The target was small nuclear ribonucleoprotein Sm D2.

Target sequence: MSLLNKPKSEMTPEELQKREEEELNMGPLSVLTQSVKNNTQVLINCRNNKKLLGWVKAFDRHCNMVLENVKEMWTKVPKSGQGKKKSKPVHKDRYISKMFLRGDSVIVVLRNPLIAGK

Starting binder: PSEVEREELIKELEELAEELREIVEHSEDPEIAQILRQIVEQIERFLRRERRRYALRRAARARR

The two are predicted to dock like this:
Amino acid sequence: MSLLNKPKSEMTPEELQKREEEELNMGPLSVLTQSVKNNTQVLINCRNNKKLLGWVKAFDRHCNMVLENVKEMWTKVPKSGQGKKKSKPVHKDRYISKMFLRGDSVIVVLRNPLIAGK
Amino acid sequence: PSEVEREELIKELEELAEELREIVEHSEDPEIAQILRQIVEQIERFLRRERRRYALRRAARARR
């Protein structure tokens, strides 16, 4: 029985822990399959230092995917370094209505826990 | 997964959690911040359990 289909309010602490382990230990393809099936928003950590929060429209077995309604987020460190020893990271984001993501860029895929709990 | 693969996953999740905390701190969108905060909490709970498991295994070996 998959704990992912059980309401959290009905779970013991042991079941909640096991559910979290299942979600974090699932491979990217399992997460993508569930996200499309349940129309669940995902966070994708990419190798180019970008975080993508959006919905998966389609994907293949190599994790190439089409994403919709994406909030792309990243951090940029200014490079004027000689007089600025304490340069703070600058946080940037942009909205992308639809995009293609190569599977070789994917590090981790996690589902939005506020939606996946239903 | 092998021990090496699990250690790599742990390192990736540690880095991700730190990066997400920075994004949450500077986020202007409360809905996005709430989502990311919950993801960070999920990651941190997982990492605390992994750290506890490792400490227990080392303590068991040390008692032999």

All structures and outcomes described here were computed, not measured.

## Variant 1

Ile35Leu and Ile39Met altered the binder's second helix, where Ile35 had touched target Leu53 and Asn112, and Ile39 target Leu43 and Pro113. Once they were introduced, the predicted interaction weakened sharply. Both new side chains reached more target residues, but binder Ile23 and Leu36 lost target Met73. Replacing the β-branched isoleucines may have disturbed the surrounding fit.

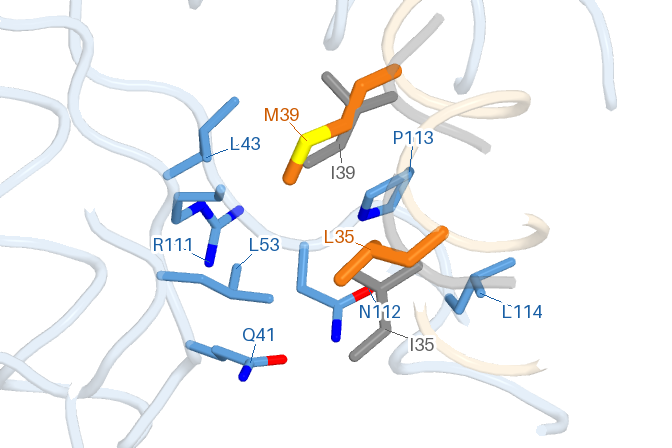
Ile35Leu and Ile39Met near target Leu43, Leu53 and Pro113, with old side chains gray, new ones orange and target residues blue. Throughout, dashed lines are the polar contacts of just the one model drawn; the description keeps to bonds found in a majority of the models.

## Variant 2

The first helix received Glu12His and Glu19Asp. Glu12 had rested against target Ile107, and Glu19 had formed a salt bridge with target Lys51. The binder's modelled grip tightened, making this the running best. Both contacts survived, and binder Leu16 gained target Leu43. Histidine may suit the hydrophobic isoleucine better than a charged glutamate, or the shorter acid may have drawn the helix closer.

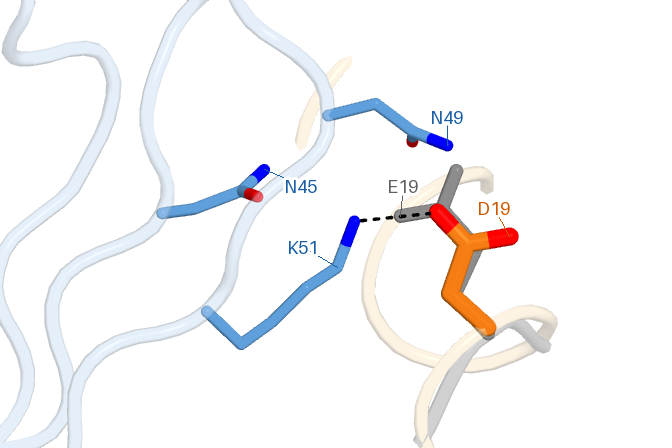
Glu19Asp beside target Asn45 and Lys51.

## Variant 3

Leu36His and Arg45Phe replaced second-helix residues that had touched target Met73 and paired with target Glu20, respectively. Introducing them greatly lowered predicted binding. The binder could no longer be placed reliably, perhaps because a polar ring entered a hydrophobic patch just as a salt bridge disappeared.

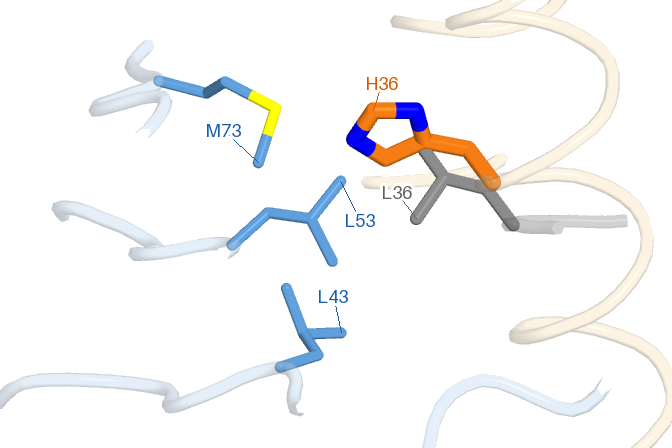
Leu36His near target Leu43, Leu53 and Met73.

## Variant 4

Arg6Leu, Arg49Gln and Arg53Lys replaced three arginines, which had respectively hydrogen-bonded to target Asn25, engaged target Gln17 and Glu20, and paired with target Glu21. The computed consequence was roughly preserved binding, and the running best stood. Lys53 kept its salt bridge, while the hydrogen bond at 6 and the bridge at 49 vanished, suggesting that both were dispensable.

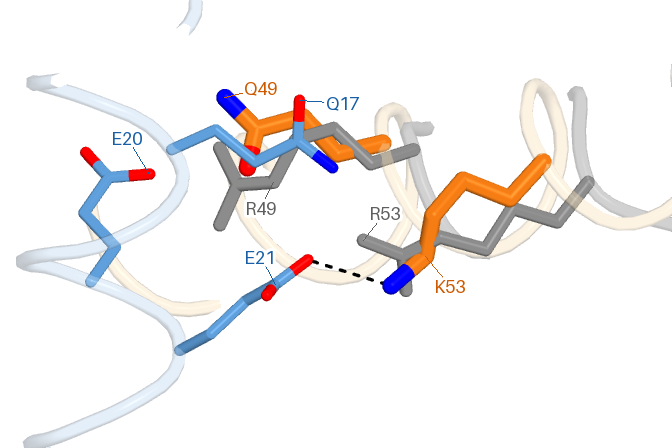
Arg49Gln and Arg53Lys facing target Gln17, Glu20 and Glu21.

## Variant 5

Gln34Asn, Gln38Leu and Ile43Phe lay along the second helix. Both glutamines had touched target Leu114, and Ile43 target Leu110. The model suggested that these changes severely hindered recognition. Asn34 only grazed Leu114, the other two kept their partners, and binder Leu16 and Phe46 each lost one. Added bulk may have pushed the helix outward.

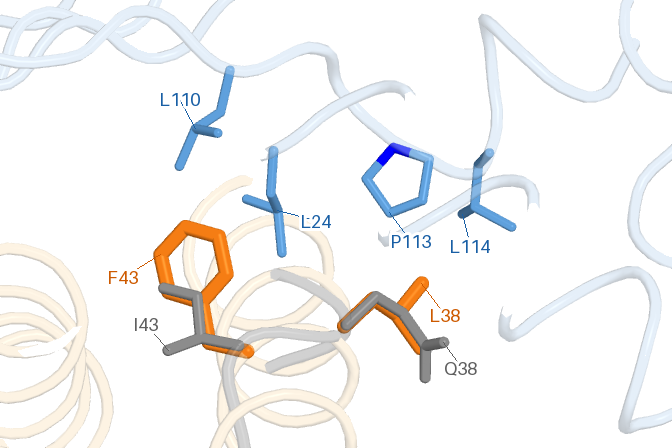
Gln38Leu and Ile43Phe near target Leu110 and Leu114.

## Variant 6

Leu36Phe and Gln42Leu came next. Leu36 had touched target Met73, while Gln42 had lain against Glu20 and Leu24 on a target helix and hydrogen-bonded to its Glu23. Predicted recognition about equalled that of the running best, which was retained. Phe36 spread onto target Leu43 and Leu53, possibly offsetting the losses at Leu42, which kept only target Glu20.

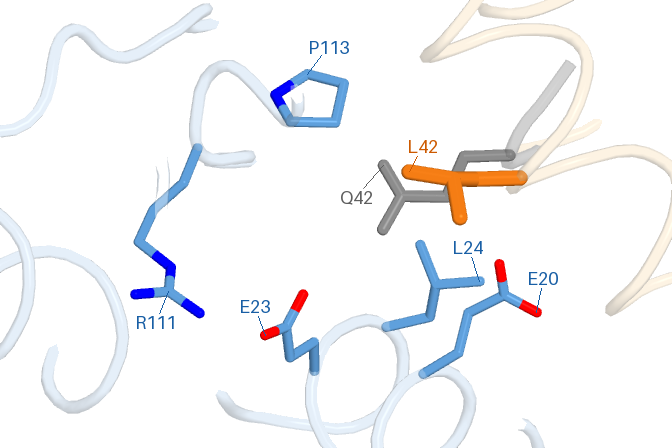
Gln42Leu beside target Glu20, Glu23 and Leu24.

## Variant 7

Leu36Tyr and Gln42Met revisited the same contacts with target Met73 and the Glu20–Leu24 stretch. With them in place, the modelled interaction weakened greatly. Tyr36 touched target Leu43 and Met73, and Met42 touched target Glu20 and Leu110. Since the phenylalanine variant had also lost the Glu23 hydrogen bond, tyrosine's hydroxyl in a greasy site was a plausible culprit, though methionine could have contributed.

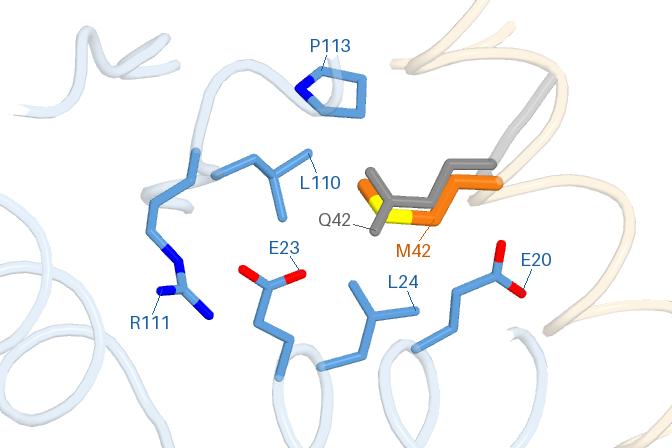
Gln42Met near target Glu20, Glu23 and Leu110.

## Variant 8

The binder was altered by Leu13Trp, Gln34Arg and Arg49Ile. The old residues had respectively brushed target Val108, touched target Leu114, and engaged target Gln17 and Glu20. Its predicted grip stayed much as it was, so the changes were dropped. Trp13 met target Leu24, Val108 and Leu110 and hydrogen-bonded to the Leu24 backbone. Arg34 kept its partner, and Ile49 lost the salt bridge. Gains and losses may have cancelled.

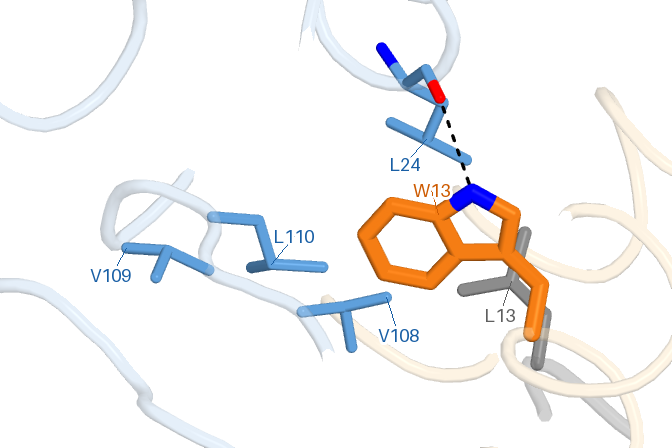
Leu13Trp among target Leu24, Val108 and Leu110.

## Variant 9

Leu16Asn and Phe46Tyr affected one helix each. Leu16 had covered target strand residues Leu43, Asn45 and Lys51, and Phe46 target Glu21, Leu24 and Asn25. Introducing the pair lowered computed binding steeply. Tyr46 kept its partners and added a hydrogen bond to Asn25, but Asn16 retained only Asn45. Lost hydrophobic packing at 16 seemed the likelier cause.

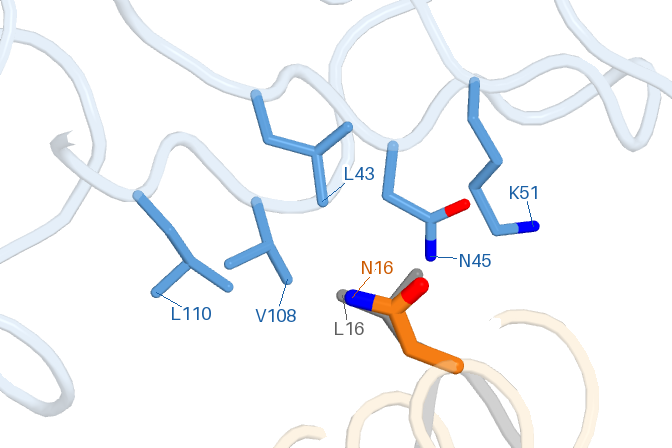
Leu16Asn facing target Leu43, Asn45 and Lys51.

## Variant 10

His12Asn, Glu22Gly and Val40Thr were combined. His12 had touched target Ile107, Glu22 had skimmed target His91, and Val40 had no stable partner. The predicted consequence was essentially preserved binding, leaving the running best in place. Asn12 kept Ile107, Gly22 made a backbone hydrogen bond to His91, and Thr40 stayed unengaged. Position 12 apparently did not require a ring.

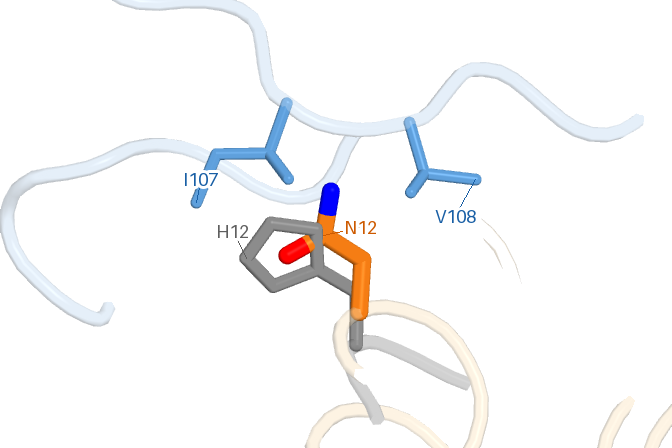
His12Asn beside target Ile107 and Val108.

## Variant 11

Leu16Val shortened the residue covering target Leu43, Asn45 and Lys51, and Arg45Phe replaced the partner of target Glu20. The model suggested that they strongly hindered recognition. Val16 fell short of Leu43, and Phe45 found no lasting contact. Both hydrophobic reach and charge pairing probably mattered.

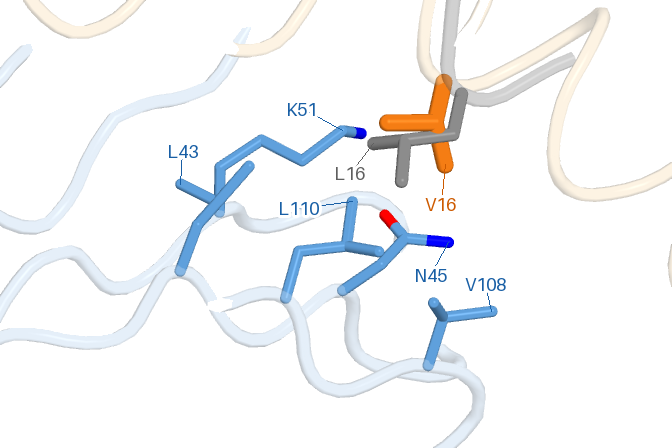
Leu16Val near target Leu43, Asn45 and Lys51.

## Variant 12

Leu9Ile, Ile39Val and Arg49Asn replaced residues that had respectively grazed target Leu24 and Asn25, touched target Leu43 and Pro113, and engaged target Gln17 and Glu20. Predicted recognition was poorer than in the running best. Ile9 and Val39 kept those contacts, while Asn49 lost the salt bridge and hardly reached the target. That bridge had been spared before without evident cost, so looser packing by the shorter side chains seemed more likely.

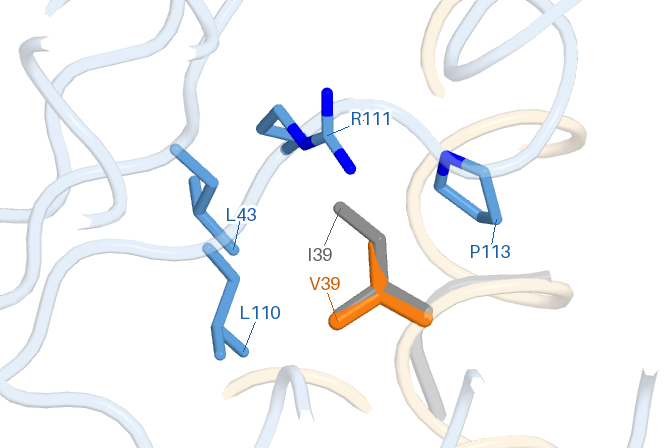
Ile39Val between target Leu43 and Pro113.

## Variant 13

Leu13Ala, Ile39Phe and Arg45His altered a faint contact with target Val108, the packing against target Leu43 and Pro113, and the bridge to target Glu20. Once they were introduced, the computed interaction weakened. Ala13 and His45 had no steady partners. Phe39 additionally reached target Leu53 and Leu110 through Asn112, but binder Ile32 and Ile35 each lost a contact, suggesting crowding.

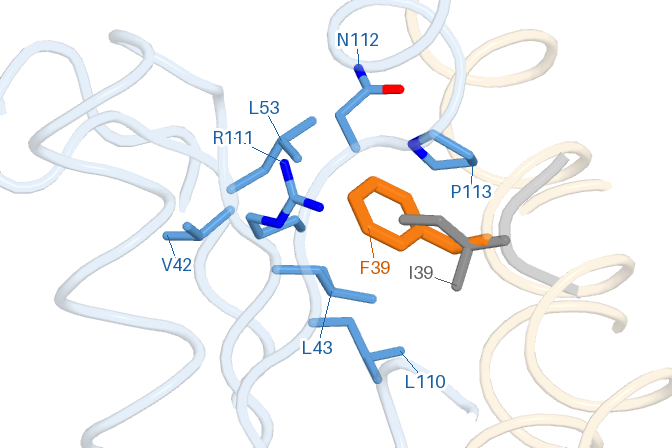
Ile39Phe among target Leu43, Leu53, Leu110 and Pro113.

## Variant 14

The binder was altered by Arg6Met, Glu22Pro and Gln38Ala. Arg6 had hydrogen-bonded to target Asn25, Glu22 had skimmed target His91, and Gln38 had touched target Leu114. Its modelled grip tightened, and this became the running best. Met6 only brushed Asn25, Pro22 settled against His91, and Ala38 still met Leu114. Compact side chains may have allowed a closer fit, although no change was tested alone.

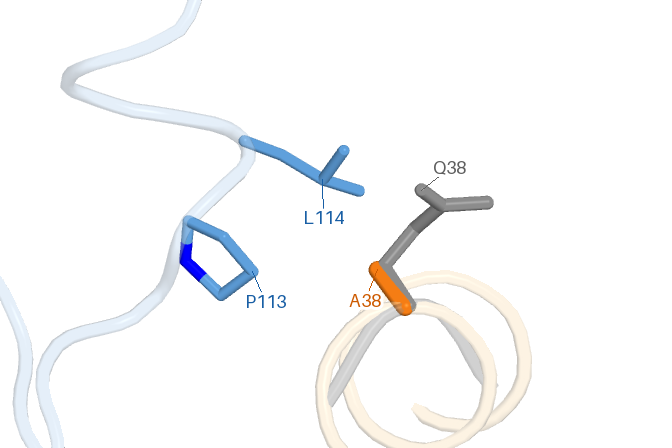
Gln38Ala beside target Pro113 and Leu114.

## Variant 15

Met6Asp, Ile39Met and Arg53Glu replaced residues that had brushed target Asn25, touched target Leu43 and Pro113, and paired with target Glu21. Introducing them lowered predicted binding. Met39 added target Asn112, but both acids went without partners, and binder Gln42 lost its hydrogen bond. The target's glutamate-rich helix probably disfavored the added negative charge.

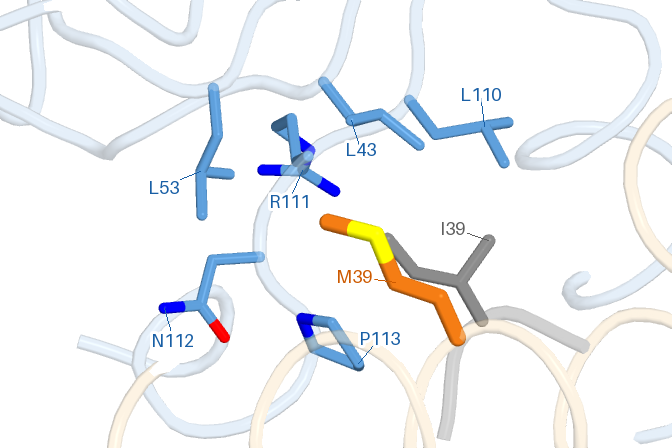
Ile39Met near target Leu43, Asn112 and Pro113.

## Variant 16

Ile39Phe, Phe46Val and Arg53Gln altered the packing against target Leu43 and Pro113, the cover over target Glu21, Leu24 and Asn25, and the bridge to Glu21. The computed consequence was weakened binding. The binder shifted, Phe39 again spread widely, Val46 touched only target Val31, and Gln53 disengaged. The second helix had seemingly lost much of its hold on the acidic target helix.

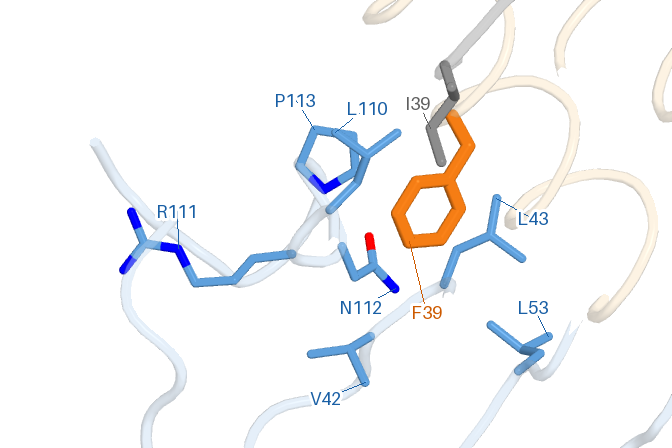
Ile39Phe near target Val42, Leu43, Leu110 and Pro113.

## Variant 17

Leu20Asn, Ile35Leu and Ile39Val involved both helices. Leu20 and Ile39 had shared target Leu43, Ile39 had also touched target Pro113, and Ile35 target Leu53 and Asn112. The model suggested that the changes drastically hindered recognition. No dependable binding arrangement emerged, perhaps because a polar amide and a smaller valine undermined the packing around Leu43 from both sides.

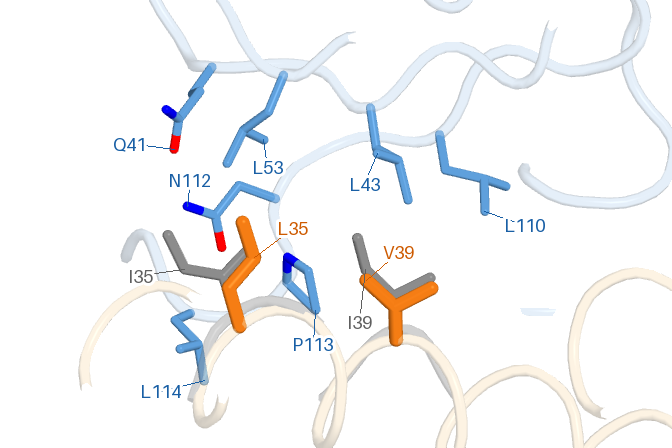
Ile35Leu and Ile39Val near target Leu43, Leu53 and Pro113.

## What the predictions favored

Variant 14 was the overall best, carrying Arg6Met, Glu12His, Glu19Asp, Glu22Pro and Gln38Ala. It was predicted to bind far better than the starting design, with a confidently modelled interface.

Final binder: PSEVEMEELIKHLEELAEDLRPIVEHSEDPEIAQILRAIVEQIERFLRRERRRYALRRAARARR

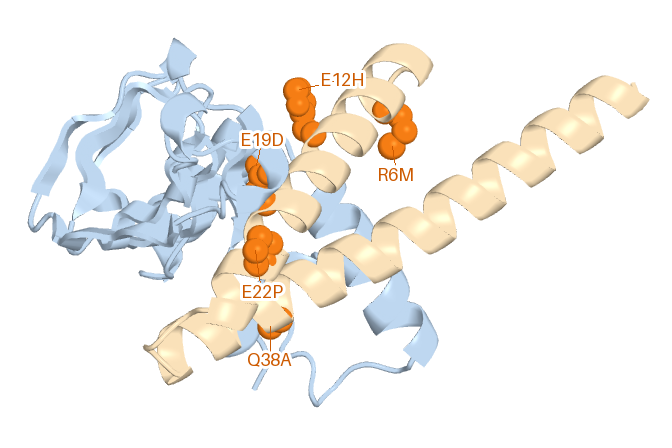
The final complex, with the target pale blue, the binder pale orange and side chains differing from the start as orange spheres.

Because changes always came in groups, preferences at single positions remained inferences. The predictions favored a closely fitted aliphatic core: binder Leu16, Leu20, Ile35, Leu36, Ile39 and Ile43 against target Leu43, Leu53, Met73, Leu110 and Pro113. Every variant replacing Ile39 fared worse, even with more contacts, while position 36 tolerated phenylalanine.

Toward the acidic target helix, they favored Arg45, an aromatic ring at 46 and a positive charge at 53, with more freedom at 49. Elsewhere, the best design placed an acid at 19 beside target Lys51, uncharged His12 on target Ile107, Pro22 and His26 on target His91, and a small alanine at 38 against target Leu114.

The changes to avoid, by these predictions, were polar groups at 16, 20 or 36, a shorter side chain at 16, reshaped isoleucines at 35, 39 or 43, loss of Arg45, and new acids facing the target's glutamates.